The target was the 2'-5' RNA ligase of Acrasis kona, or possibly one domain of it.

Target sequence: MTKKQAKNTDQTKLIKPSMLSAACIVPPKSVWDQIQRIRSEHDKSYNRWMPHINLLYPFVPPNCFEDAVKSLESDLTFKQLRPFNVIMQNIQYKDDAKYLNVFPQEVEQTSTTIIKVQSTLQKCFPHCSHTGGSIFSPHLTLGQFEKEEISFHSRSIQEEWIPIEFLVTEIHFLSRKSTSDPFQITKVIKLPS

Starting minibinder, 63 residues: MMTREEIFRYILENMTDEELVQLQKKLMRKLKRNGELSIEEEELLDVLFDVMSEKGIEPFIVD

Backbone model:
């Protein structure tokens, strides 16, 4: 009598990271128009990425996504996550960077759900580290600017920005065939409700 | 004529294990700081993961 192996829940298959995949929150298409107008002019990654908030990049190889979904959905911390509302209104840039970002804030002021989503993913997929000992700071990139111009562009875009609010109900696994190909959503993982 | 992937593989296969690890650390730190890499850097890092895996070198976790 052979003992059934638990290998299909074993995370050793998920050791190698891949630049052909990412785990993200992708905003609903209903809010893309404003984001895409800015990104089409200013974001060098416009053609390779849809609007996204990275959670893990690189991620597990795309051929591991079925096992990755099973691992994530069986996690006890993941089972406690619930949909949450975010508002995207704060436009800023990081120290020493050329990147202009909009930062999601959770509508409920004490909510840290987006941090818990990322930490759950990081725990389940430890070889796909997003952090190098730094604090995870969720953001959506709007574009790249020269250092001497970015403060002007930040103020200009912020002045015309219409705050975006949406309910986060799912996370997305993205994949692509090569680093020169655009990402596509290939798995949708619903937050428990 | 060699593709960029083939050129990267040739270069990486002629590096020592220590050099591969240091390059992976550098690229991963840049990715985490900036949130992105150039197309060429993404391809280099992806080929680097393949070469390291083929040599039995586990990917370095930047933590």
């Amino acid at each position: 009598m052979t003992k059934k192996q638990a290998k299909n829940t074993d995370q050793t298959k998920l050791i190698k990271p891949s630049m052909l995949s990412a785990a993200c929150i992708v905003p609903p298409k209903s809010v893309w128009d404003q984001i895409q107008r800015i990104r089409s002019e200013h974001d060098k990654s416009y053609n390779r990425w849809m609007p996204h908030i990275n959670l893990l990049y690189p991620f597990v190889p795309p051929n591991c996504f079925e096992d990755a979904v099973k691992s994530l959905e069986s996690d006890l911390t993941f089972k406690q996550l619930r949909p949450f509302n975010v508002i995207m209104q704060n436009i800023q840039y990081k120290d020493d960077a050329k990147y202009l970002n909009v930062f999601p804030q959770e509508v409920e002021q004490t909510s840290t759900t987006i941090i818990k989503v990322q930490s759950t993913l990081q725990k389940c997929f430890p070889h796909c580290s997003h952090t190098g000992g730094s604090i995870f700071s969720p953001h959506l990139t709007l574009g790249q600017f020269e250092k001497e111009e970015i403060s002007f562009h930040s103020r200009s875009i912020q002045e015309e920005w219409i705050p975006i609010e949406f309910l986060v109900t799912e996370i997305h696994f993205l994949s692509r065939k090569s680093t020169s190909d655009p990402f596509q959503i290939t798995k949708v993982i619903k937050l428990p409700s | 004529m060699m593709t960029r992937e083939e050129i990267f593989r040739y270069i990486l296969e002629n590096m020592t294990d220590e050099e591969l690890v240091q390059l992976q650390k550098k690229l991963m730190r840049k990715l985490k700081r900036n949130g992105e890499l150039s197309i060429e850097e993404e391809e280099l890092l992806d080929v680097l993961f393949d070469v390291m895996s083929e040599k039995g070198i586990e990917p370095f976790i930047v933590d």

All structures and effects on binding described here were computed, and none was measured.

As a variant of the starting design, which served as the first baseline, F49L/I61K/D63S was predicted to be a weaker binder. F49, in the binder's third helix, had rested against target P17, M19 and P58, and the smaller leucine no longer reached P58. Binder loop positions 61 and 63 had only grazed the target, so lost nonpolar contact at 49 was the likeliest cause.

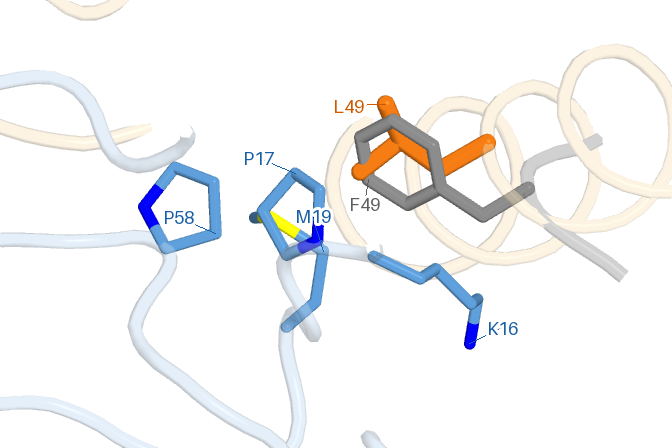
F49L beside target K16, P17, M19 and P58, with the old side chain in gray, the new one in orange and target residues in blue. In every panel, a dashed line is a polar contact in that particular model; the discussion ignores those that don't recur across predictions.

As a result of E42K/F49Y, predicted affinity fell sharply. E42, also in the third helix, had formed salt bridges with target R48 and R176 and a hydrogen bond with target Y57. Lysine gave these up and placed a positive charge beside both arginines. The tyrosine at 49 kept only target P17, the binder shifted, and its E36 lost hold of target Y99.

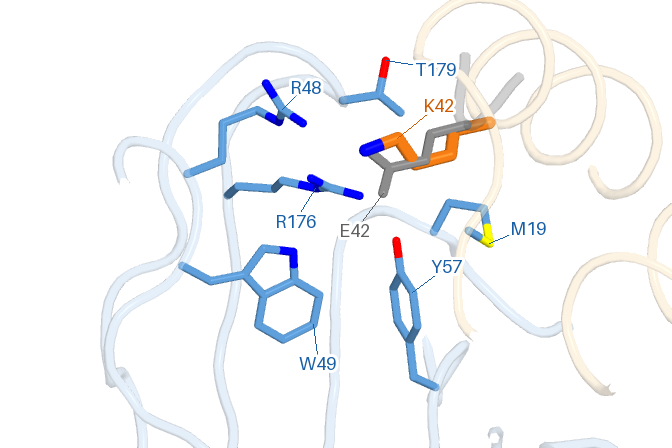
E42K among target M19, R48, W49, Y57, R176 and T179.

In round 3, E42R/E43T was a large predicted setback. The variant could not be placed reliably on the target, so its contacts were unknown. Binder E43 had only brushed target T179, which pointed to the charge reversal at 42 as the more probable cause.

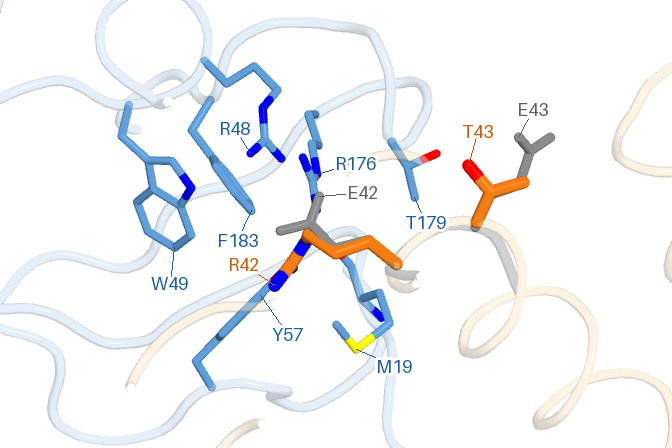
E42R/E43T overlaid on the earlier design's pose, near target R48, Y57, R176 and T179.

With K32S/G35L/L45K, modelled binding went down steeply, again without a dependable pose. K32, in the binder's second helix, had hydrogen-bonded to the backbone of target H130, and binder L45 had leaned on target M19. A charge beside that methionine, the shorter side chain at 32 or the loss of a flexible loop glycine could each have contributed.

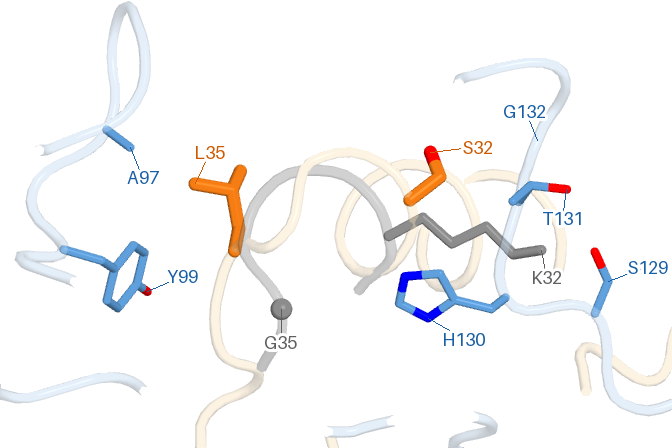
K32S/G35L overlaid on the earlier design's pose, near target Y99, S129, H130, T131 and G132.

The N34D/I57L/D63N variant was predicted to bind about as well as the baseline. Aspartate at 34, at the end of the second helix, touched target Y99 more lightly than asparagine had. Binder position 57 stayed clear of the target, and 63 lost only a faint contact. The swaps were not kept.

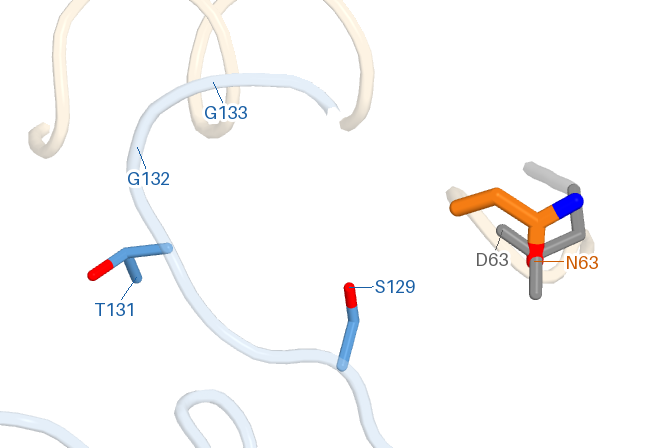
D63N near target S129, T131, G132 and G133.

L31G/L37W/E42K greatly decreased computed affinity. Glycine removed the second helix's contact with target Y57, and binder M28 came away from target P58. Tryptophan at loop position 37 reached target M19 and Y57, but this evidently did not offset the losses, which again included trading the salt bridges at 42 for repulsion.

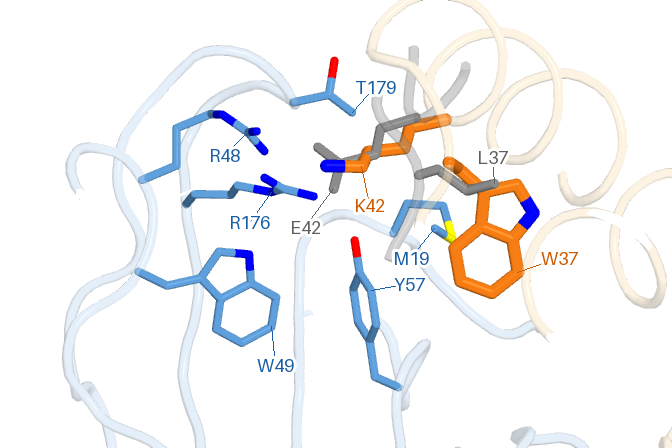
E42K/L37W among target M19, R48, W49, Y57, R176 and T179.

Round 7, N34D/I61L, was a predicted improvement and became the baseline. Binder D34 now made a backbone hydrogen bond with target Y99, while L61 stayed in glancing contact, beside target P126 and H127. N34D had also appeared in the neutral round 5, without that bond, so its benefit may have depended on the accompanying swaps.

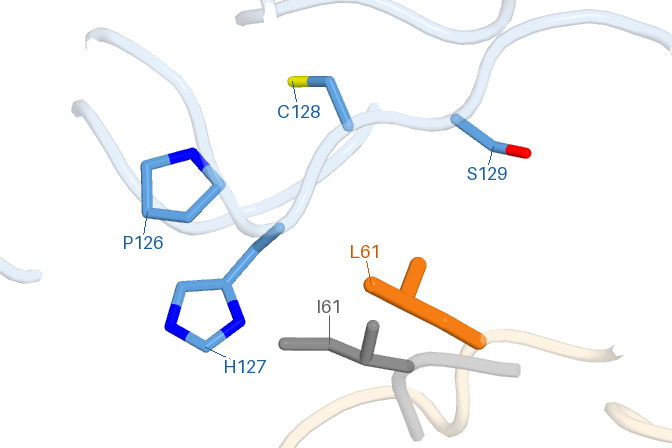
I61L beside target P126, H127, C128 and S129.

For L31F/K32R/D50H, predicted binding went down. Phenylalanine kept the contact with target Y57, and arginine settled against target T131 and G132. Histidine in the third helix, however, could not sustain the salt bridge that D50 had made with target K16, and binder M28 left target P58. Either loss could have explained the decline.

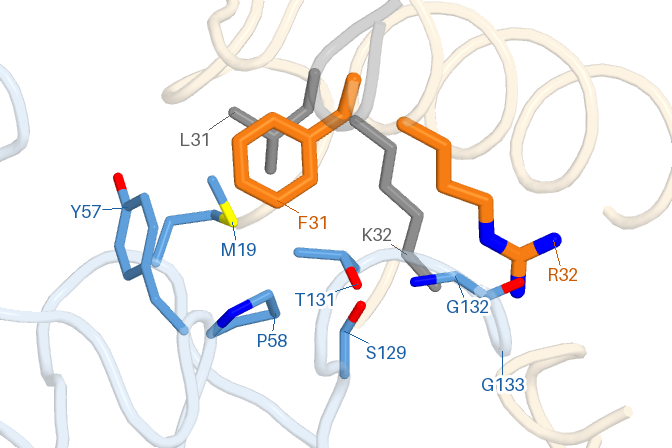
K32R/L31F near target Y57, P58, T131 and G132.

K32Y/P59D/D63N was likewise modelled as a weaker binder than the baseline. Tyrosine lay against target T131, where lysine had only skimmed the loop, and position 63 remained peripheral. Binder P59 had rested on target P17, a nonpolar contact that aspartate did not replace. That loss, perhaps with a looser binder loop, was a plausible cause.

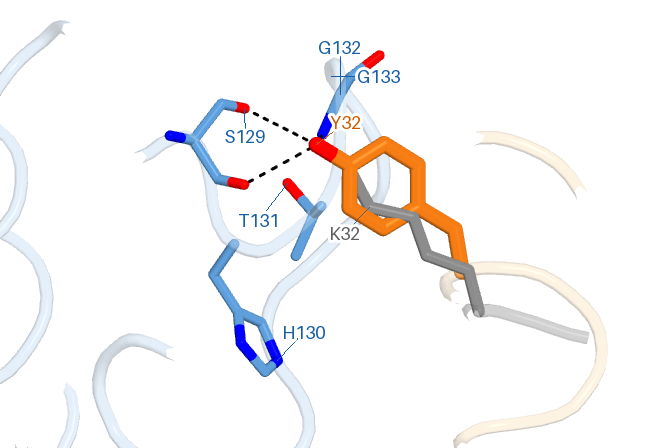
K32Y beside target S129, H130, T131, G132 and G133.

Following M28S/I39F/E42K, predicted affinity dropped heavily, and no trustworthy pose emerged. Binder M28 had contacted target P58, and I39, at the start of the third helix, had fitted against target R48, T179 and S180. Their roles could not be separated from that of position 42, where every positive substitution had accompanied a large decline.

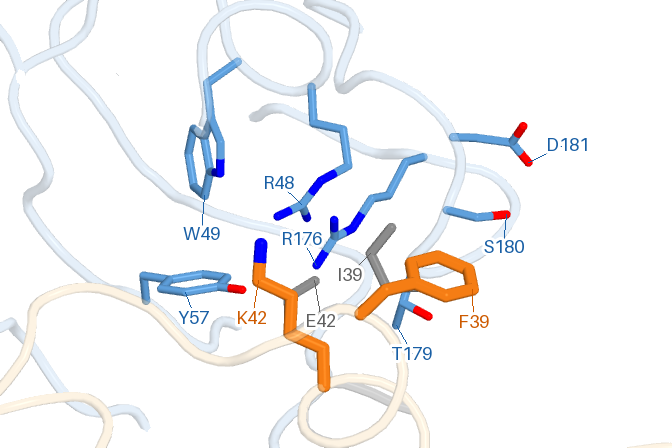
E42K/I39F overlaid on the earlier design's pose, near target R48, R176, T179 and S180.

In round 11, D34S/E36K/L37M was a predicted setback. Binder D34 and the loop residue E36 had both hydrogen-bonded to target Y99, whereas serine and lysine only grazed it. Methionine at 37 was as lightly engaged as leucine had been. The result suggested that polar attachment at this turn of the binder mattered.

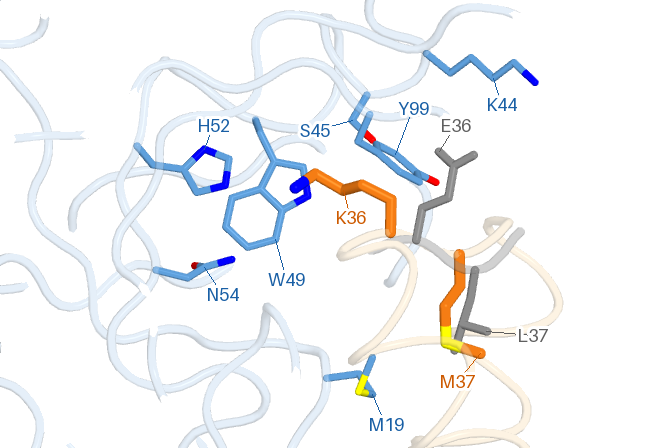
E36K/L37M near target M19, K44, S45, H52 and Y99.

With L12A/E36H/D46N, computed binding went up, and the variant became the baseline. Histidine at 36 exchanged target Y99 for contact with target K44 and a hydrogen bond to target S45. Asparagine at 46, in the third helix, kept aspartate's hydrogen bond to the backbone of target M19, an interaction that needs no charge. Position 12, in the first helix, lay outside the interface, while binder L61 gained contact with target S129. No single swap could be credited.

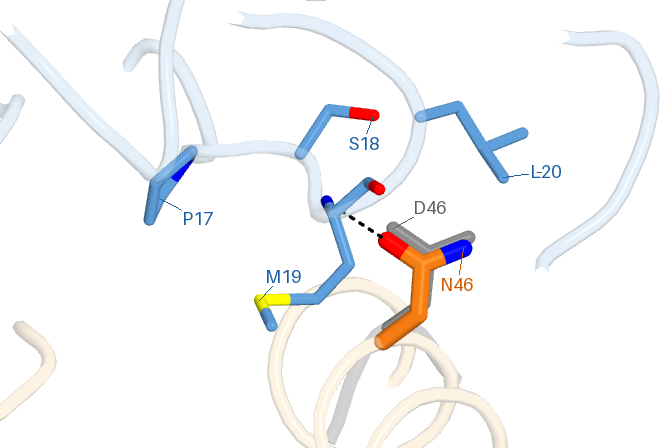
D46N beside target P17, S18, M19 and L20.

As a variant of this baseline, D34E/F49L/L61F was expected to bind more weakly. Leucine at 49 again lost target P58 and only brushed P17 and M19. Phenylalanine at 61 kept target P17 but gave up H127 and S129, while position 34 remained marginal. Binder K32 gained backbone hydrogen bonds to target G132 and G133, but binder H36 and I39 each lost some contacts.

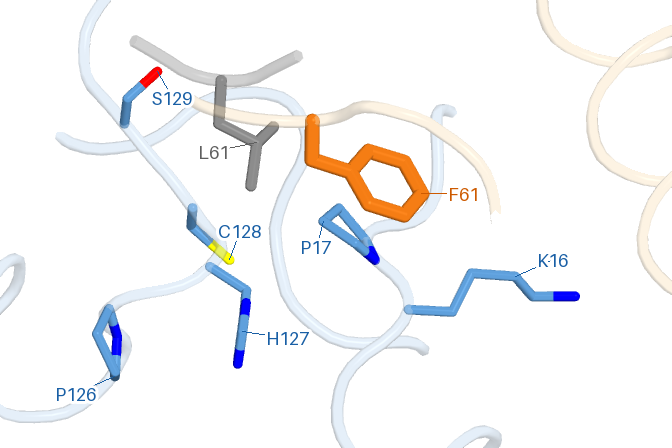
L61F near target P17, P126, H127, C128 and S129.

After E13R/S53H/D63N, predicted affinity held roughly steady, and the baseline was unchanged. Binder position 13 had no lasting contact with the target, and histidine at 53, in the third helix, lay against target K16 as serine had. Position 63 loosened from target S134. These outlying positions appeared tolerant.

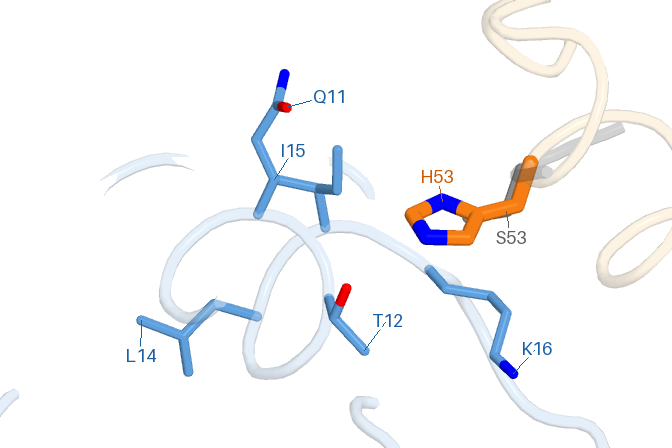
S53H beside target Q11, T12, L14, I15 and K16.

Round 15, R33K/E43R/E58D, was a predicted setback. Lysine at 33 stayed in light contact with the target. Binder D58 gained a hydrogen bond to target H127, and binder F60 gained nearby contacts. Against this, position 43 loosened from target T179 and binder L61 left target S129. With gains and losses mixed, the contacts did not clearly explain the outcome.

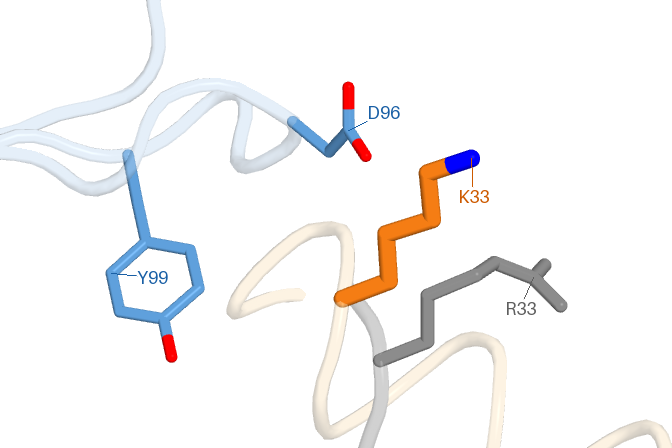
R33K near target D96 and Y99.

For R33L/F49Q/E58L, modelled binding went down markedly. Glutamine at 49 hydrogen-bonded to the backbone of target P17 but abandoned target M19 and P58, so a polar side chain seemed a poor match for that nonpolar patch. Binder L33 made a backbone hydrogen bond with target G133, and L58 had no stable contact. Binder H36, I39 and E43 also lost interactions.

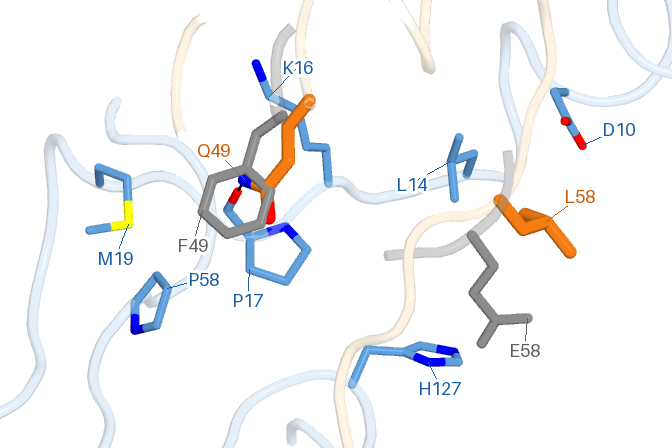
F49Q/E58L near target K16, P17, M19, P58 and H127.

Q24N/L31Q/R33N was predicted to be a stronger binder and became the baseline. All three swaps lay in the second helix, with 24 outside the interface. Glutamine at 31 preserved the contact with target Y57, showing that a polar side chain could serve there. N33 formed a backbone-to-backbone hydrogen bond with target K98, and binder K32 gained a backbone hydrogen bond to target Y99. The gain may therefore have come from better seating of the helix end.

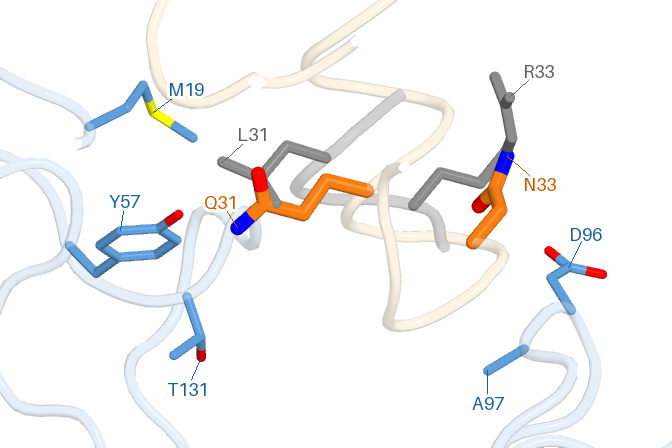
L31Q/R33N near target M19, Y57, D96, A97 and T131.

As a result of K32E/H36G/L37F, predicted affinity decreased. Glycine erased the contacts of binder H36 with target K44, S45 and Q144. Glutamate at 32 traded contact with target G132 and G133 for a hydrogen bond to S134, and phenylalanine at 37 reached target M19 and Y57. The binder shifted, however, and its I39 and L61 lost contacts, suggesting that the new interactions came at the expense of the overall fit.

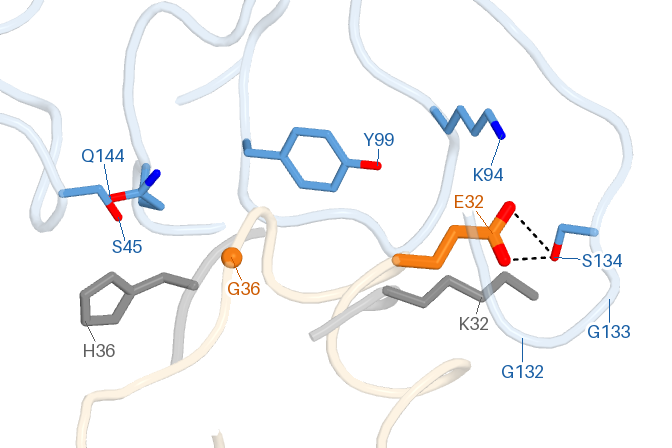
K32E/H36G near target S45, Y99, G132, G133, S134 and Q144.

The best design was thus that of round 17, carrying L12A/Q24N/L31Q/R33N/N34D/E36H/D46N/I61L. It had a confidently modelled interface and was predicted to bind far better than the starting design.

Final sequence: MMTREEIFRYIAENMTDEELVQLNKKLMRKQKNDGHLSIEEEELLNVLFDVMSEKGIEPFLVD

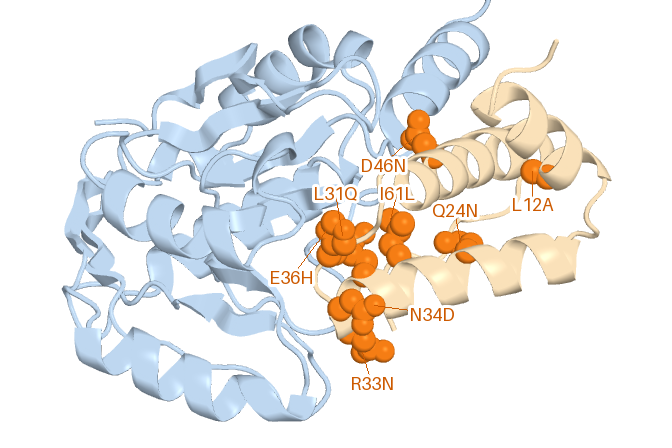
The final complex, with the target in pale blue, the binder in pale orange and side chains that differ from the start as orange spheres.

Although swaps were always tested in combination, the predictions consistently favored keeping two features of the binder's third helix. One was glutamate at 42, paired with target R48 and R176 and hydrogen-bonded to Y57. The other was phenylalanine at 49, spanning target P17, M19 and P58. Around these, the preferred design had nonpolar I39 against target R48, T179 and S180, and L45 against target M19. It also had a side chain at 46 that could hydrogen-bond to the M19 backbone, and an acid at 50 facing target K16.

Elsewhere, the predictions favored glutamine at 31 against target Y57, backbone hydrogen bonds from K32 and N33 to target Y99 and K98, and histidine at 36 beside target K44 and S45. In the binder's terminal loop, they favored P59 on target P17 and leucine at 61 near target C128 and S129. They disfavored variants with a positive charge at 42, leucine, tyrosine or glutamine at 49, glycine at 31 or 36, or bulky aromatics at 37 or 61, even when those variants made new contacts.